# Fitting a nanobody to Csx16

How do you cover a greasy patch of beta sheet while satisfying the polar groups around it? That is the problem posed by this site on Csx16, a CRISPR-associated protein from Gammaproteobacteria. Its strands present isoleucine, valine, leucine and tyrosine, while the bordering loops carry asparagine, histidine and aspartate.

The target sequence: MAVWFVSRHQGAIDWIKTQNIHIDHWVSHLEIDRIQANDIVIGTLPLHMVAQICEKGARFYCLSINLQESLRGQELTASQLAVQQCGLQPFFVKKL

The starting nanobody: EVQLVESGGGLVQAGGSLRLSCVASGIPISTKAMAWYRQPPGNERDWVATILGKFPDYADSVKGRFTVSRDNAKNTLYLQMNSLEPEDTATYYCWDFRNNIWGQGTLVTVSS

The two are predicted to dock like this:
């Protein structure tokens, strides 16, 4: 039972380190087969992957970043993310 | 050795409030992913709430009525339960994700 942080963005990684949360696995890409029941997954993932996480009995937290349009598609530093409204928001997703 | 001890359970009338406590010993609670589960009489253990750092998550059935929080100075996890319903009757457990440790539970009975 582990906490996974899934991101390629160094700024997101630096931001989460300021949040006083113990992370067991730091990955750039989630391998769904490694996720077990009662795991926690943090990141920004497609809905179908979030649904698979939830189906396994794991919990998902979406990394919420309020980006200005001019920063879209750029790597962000922890300082830039601190200026944006960032947070973790839980989601449950079920494929119908 | 990590140990979790729940308290604060009891008998309460529908519409009432109760605050459960889970005191941890052996390690700091401050960075841990912690959860509350409940087991209604004769039923399976159901997820109630999770707290990850300062970020809570709740089962739909308790959202808006229950609040999970922690006090790092007291090494204690809380569950504030408001607007209690008879369906909330259960033994409540705190759970530590990392160590896979459960408390012994505290019984909450909600009478109508």

Nothing here was measured in a lab: the structures and the effect of each mutation are all computed predictions. Residues are numbered sequentially along each chain, not by an antibody scheme.

At the start, the binder's CDR2 loop lays Leu52 and Phe55 on the strands, CDR1 runs beside target Asn20 and His22, and CDR3 reaches target Met1, Asp24 and Ile40. Each variant is built on the best design so far.

1. T31G is predicted to stabilize the complex greatly. This CDR1 position gives up its packing against target Asn20 but keeps its backbone hydrogen bond with target His22, and binder Ser30 gains a hydrogen bond to Asn20. Glycine may let the two loops settle together more easily. The mutation is carried forward.

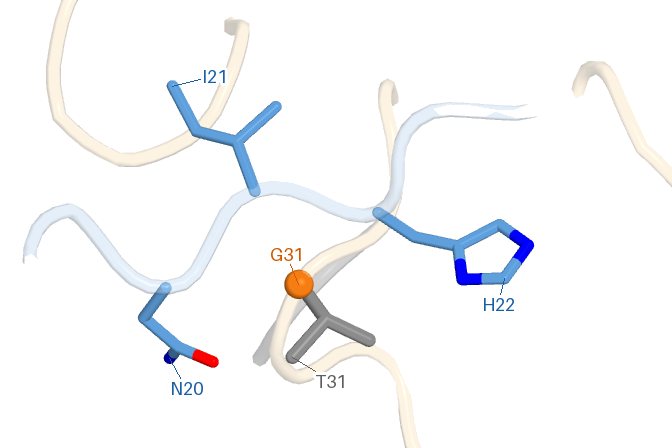
T31G beside target Asn20, Ile21 and His22, with the old side chain gray, the new residue orange and the target's residues blue. Throughout, dashed lines are the polar contacts of just the one model drawn; the text counts only contacts that most of the models share.

2. After F97Y, predicted binding is unchanged. The CDR3 ring stays on target Ile40, loses target Met1 and gains a hydrogen bond to target Arg59, in what may be an even trade. Phe97 stays.

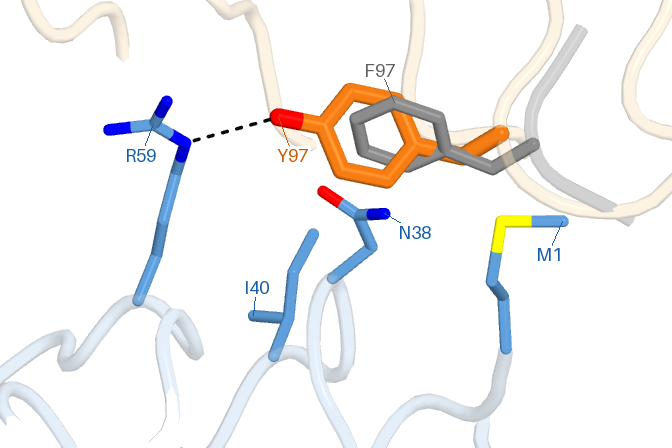
F97Y with target Met1, Asn38, Ile40 and Arg59.

3. For G53W, modelled binding strength is far lower than for the best design so far. Gly53 in CDR2 only grazes target Asn20 and Ile21, and with tryptophan the binder cannot be placed reliably. There is probably no room for an indole here, or the loop needs glycine's flexibility.

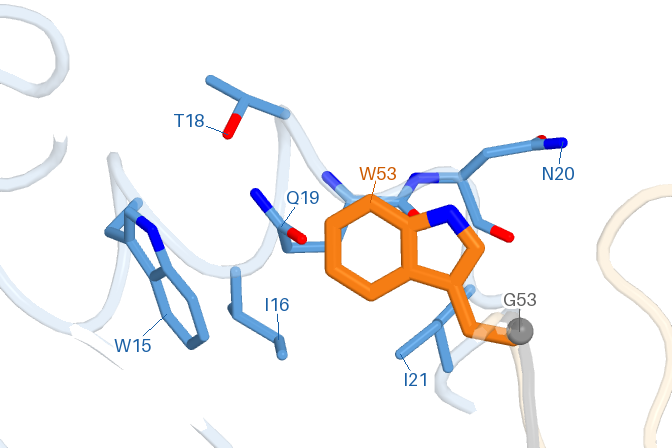
G53W laid onto the earlier design's pose, near target Trp15, Gln19, Asn20 and Ile21.

4. G31R and D57N together give a predicted loss in binding. Binder Arg31 keeps the backbone bond to target His22 and spreads over Asn20, Ile21 and His22, while binder Ser30 loses its bond to target Asn20. In CDR2, Asn57 rests on target Pro90 as aspartate did. Renewed bulk at position 31 is a plausible cause, but this pair cannot separate the effects. Neither is kept.

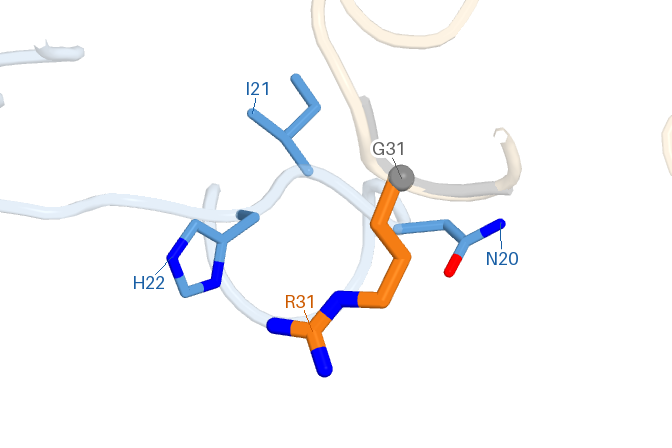
G31R with target Asn20, Ile21 and His22.

5. The expected effect of N100K on affinity is strongly beneficial. In the best design so far, Asn100 of CDR3 has no consistent partner. Lysine forms a salt bridge with target Asp24 and a hydrogen bond to the backbone of target Met1, suggesting that its length and positive charge both suit this polar rim. Lys100 is carried forward.

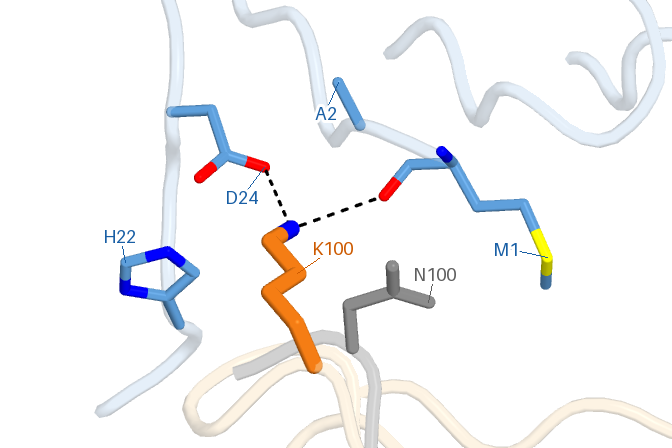
N100K, with the old binder laid onto the new pose, near target Met1, Ala2, His22 and Asp24.

6. The F55Y variant is predicted to bind as well as the best design so far. Either CDR2 ring lies against target Gly87 and Leu88. Tyrosine adds a backbone hydrogen bond with target Tyr61, to no apparent benefit, so Phe55 stays.

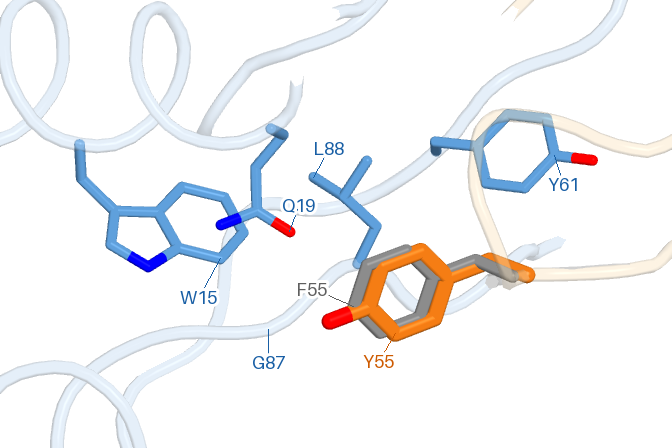
F55Y with target Tyr61, Gly87 and Leu88.

7. R98K leaves the modelled complex about as stable as before. Both CDR3 side chains lean on target His22, so arginine's guanidinium group seems dispensable. The swap is not adopted here.

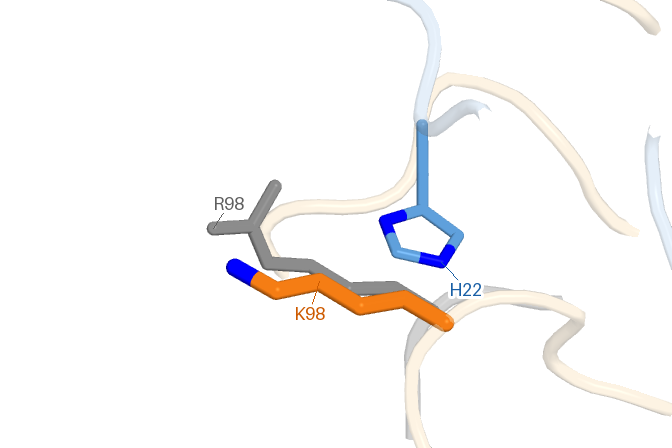
R98K beside target His22.

8. With D57N alone, binding is computed to be unchanged. Asparagine keeps the packing on target Tyr61 and Pro90 and adds a backbone hydrogen bond with Tyr61. The negative charge looks unnecessary, which points to G31R as the trouble in variant 4, although the background has since changed. Asp57 stays.

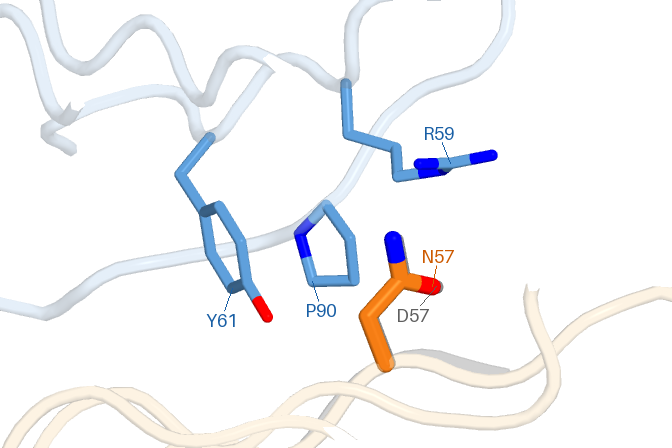
D57N with target Arg59, Tyr61 and Pro90.

9. For F97Y, now alongside binder Lys100, predicted binding strength is level with the best design so far. Tyrosine preserves the contacts with target Met1, Val3 and Ile40 and adds a hydrogen bond to the backbone of target Asn38. That bond may only repay the cost of taking the hydroxyl out of water. Phe97 remains.

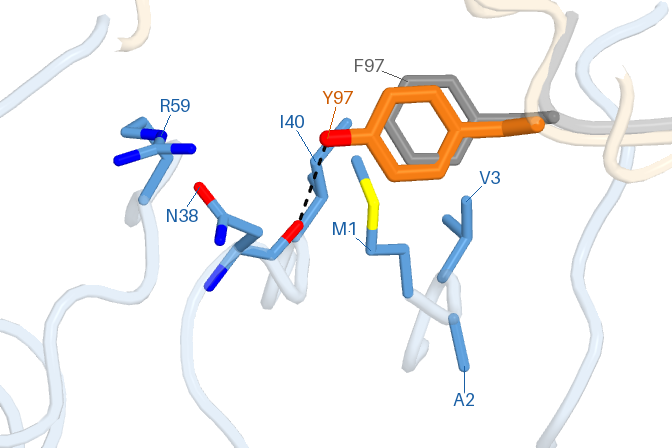
F97Y with target Met1, Val3, Asn38 and Ile40.

10. L52F brings a large loss in predicted binding. Leu52 in CDR2 nestles among target Ile21, Ile40, Ile42 and Tyr61, the hydrophobic heart of the site. With phenylalanine, no convincing bound arrangement emerges. The rigid ring is probably too big for this hollow, however greasy it is.

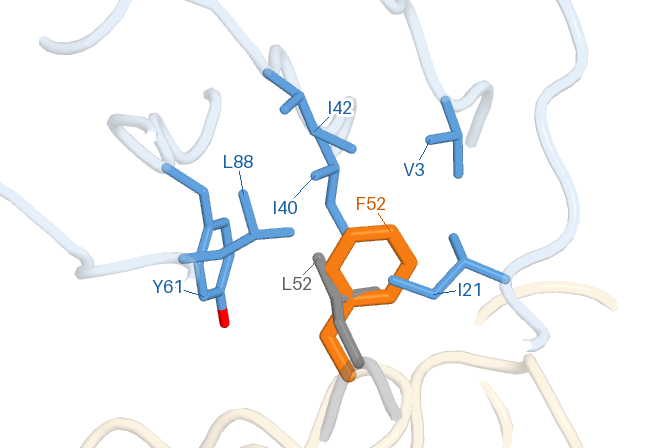
L52F among target Ile21, Ile40, Ile42 and Tyr61.

11. F55I is expected to be detrimental to affinity. Isoleucine keeps target Leu88 but exchanges Gly87 for Tyr61 and Pro90, and binder Asp57 loses its own contact with target Tyr61. A flat ring may cover the surface over the target's glycine better than a branched chain can. The mutation is dropped.

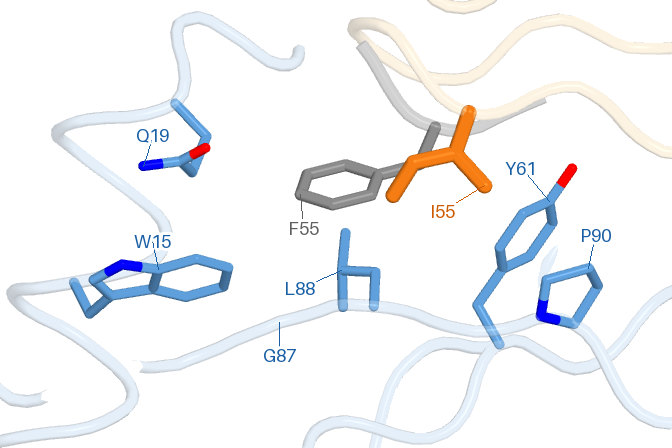
F55I with target Tyr61, Gly87, Leu88 and Pro90.

12. The T50A variant is predicted to bind worse than the best design so far. Thr50 in CDR2 brushes target Ile40 and Tyr61. Alanine retains only the faint Tyr61 contact, and binder Leu52 loses touch with target Ile21. Threonine, which stays, may fill out the edge of the hydrophobic patch or help position the loop.

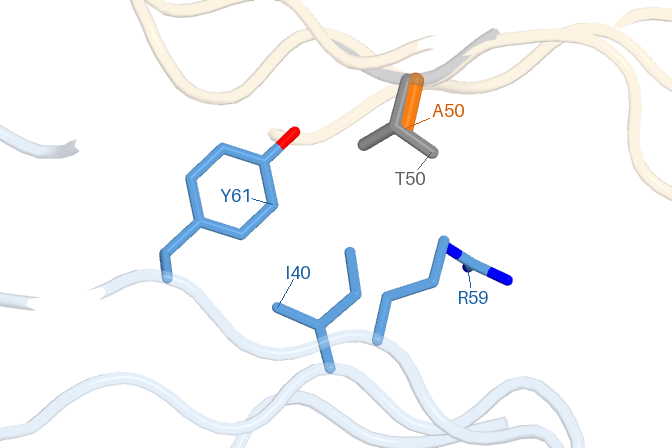
T50A with target Ile40, Arg59 and Tyr61.

13. S30L with R98K stabilizes the modelled complex. Lys98 lies on target His22 as arginine did, and neither serine nor leucine at CDR1 position 30 makes a lasting target contact. Elsewhere, binder Lys32 picks up target Ile21, and binder Thr50 settles against target Tyr61. Since R98K alone was neutral, Leu30 likely contributes, by itself or together with Lys98, though its own contacts do not explain how. Both mutations are carried forward.

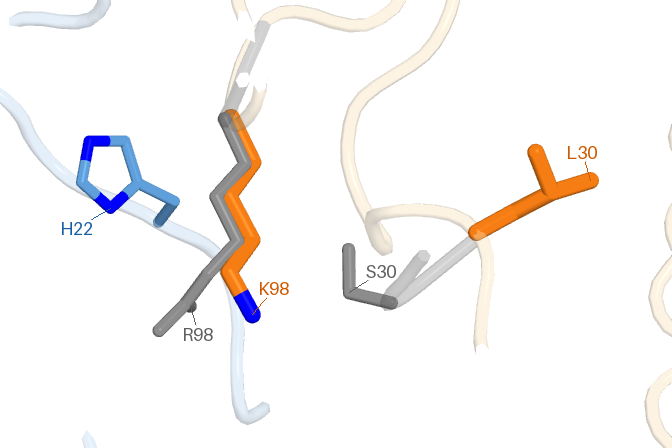
R98K and S30L, with target His22.

14. After L52D, predicted binding is sharply reduced. Leucine had been seated against target Ile40, Ile42, Tyr61 and Leu88, whereas the aspartate variant has no dependable docked position. Burying a carboxylate among these side chains would probably strip away its water with no countercharge in return.

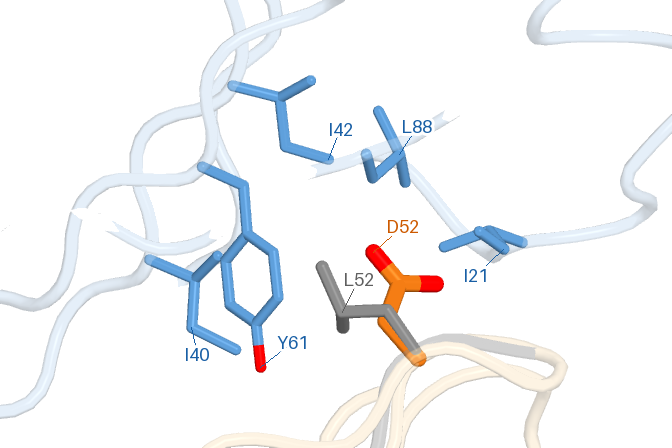
L52D laid onto the earlier design's pose, among target Ile40, Ile42, Tyr61 and Leu88.

15. For F55Y on the updated design, computed binding strength is level with the best design so far. The ring again covers target Gly87 and Leu88, and the backbone bond with target Tyr61 reappears. The hydroxyl seems tolerated in both backgrounds, but it is not adopted.

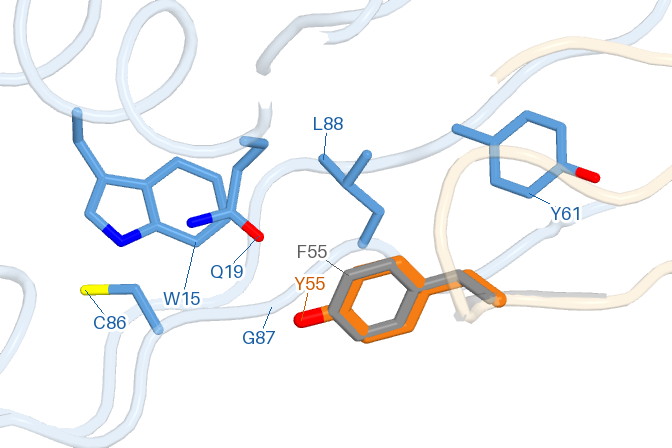
F55Y with target Tyr61, Cys86, Gly87 and Leu88.

16. F55W results in predicted parity with the best design so far. The indole holds on to target Gly87 and Leu88 and extends to target Trp15 and Gln19. This position apparently has room for a larger aromatic, yet the extra contact brings no clear gain. Phe55 stays.

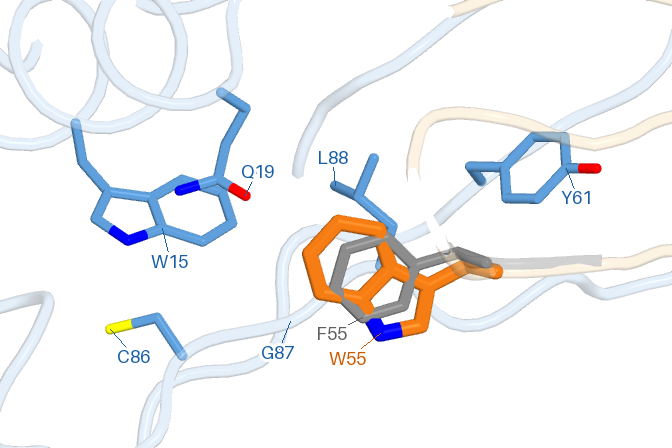
F55W with target Trp15, Gln19, Gly87 and Leu88.

17. L52V has no expected effect on affinity. Valine keeps target Ile40, Tyr61 and Leu88 and trades Ile42 for Ile21. A smaller aliphatic side chain seems able to serve where an aromatic or an acid cannot. Leu52 is retained.

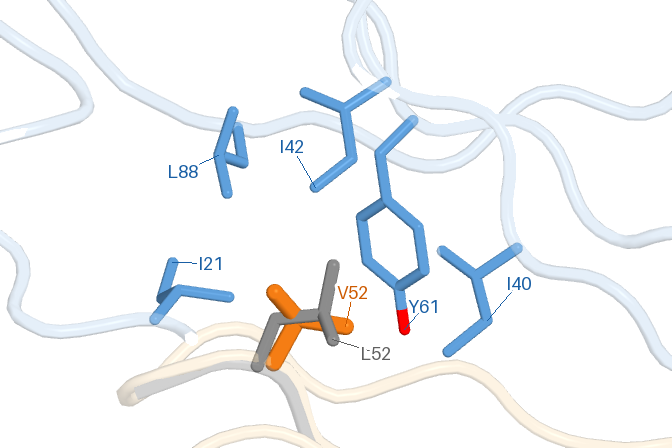
L52V among target Ile21, Ile40, Ile42, Tyr61 and Leu88.

The best design overall is variant 13, which carries S30L, T31G, R98K and N100K. Its interface is modelled with confidence, and it is predicted to bind far better than the starting nanobody.

Its sequence: EVQLVESGGGLVQAGGSLRLSCVASGIPILGKAMAWYRQPPGNERDWVATILGKFPDYADSVKGRFTVSRDNAKNTLYLQMNSLEPEDTATYYCWDFKNKIWGQGTLVTVSS

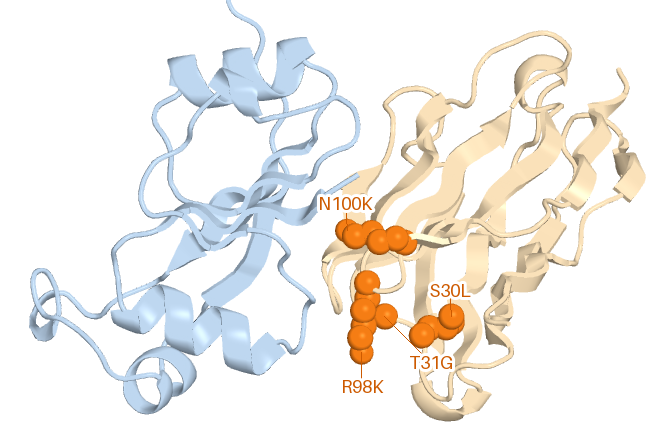
The final complex, with the target pale blue, the binder pale orange and the side chains that differ from the start as orange spheres.

So what does Csx16 want from a binder? At the center, the predictions favor a compact aliphatic residue, leucine or valine, at binder position 52, facing target Ile40 and Tyr61. Around it they favor aromatic rings: phenylalanine, tyrosine or tryptophan at 55 over target Gly87 and Leu88, and phenylalanine or tyrosine at 97 against target Ile40.

The large predicted gains come at the rim, from glycine at binder position 31, pairing with the backbone of target His22, and lysine at 100, reaching target Asp24. Leucine at 30 with lysine at 98 adds a further gain.

The predictions argue against phenylalanine or aspartate at binder position 52, tryptophan at 53, isoleucine at 55, alanine at 50 and probably a bulky side chain at 31. Extra hydrogen bonds at 55, 57 and 97 are tolerated, but they bring no predicted advantage.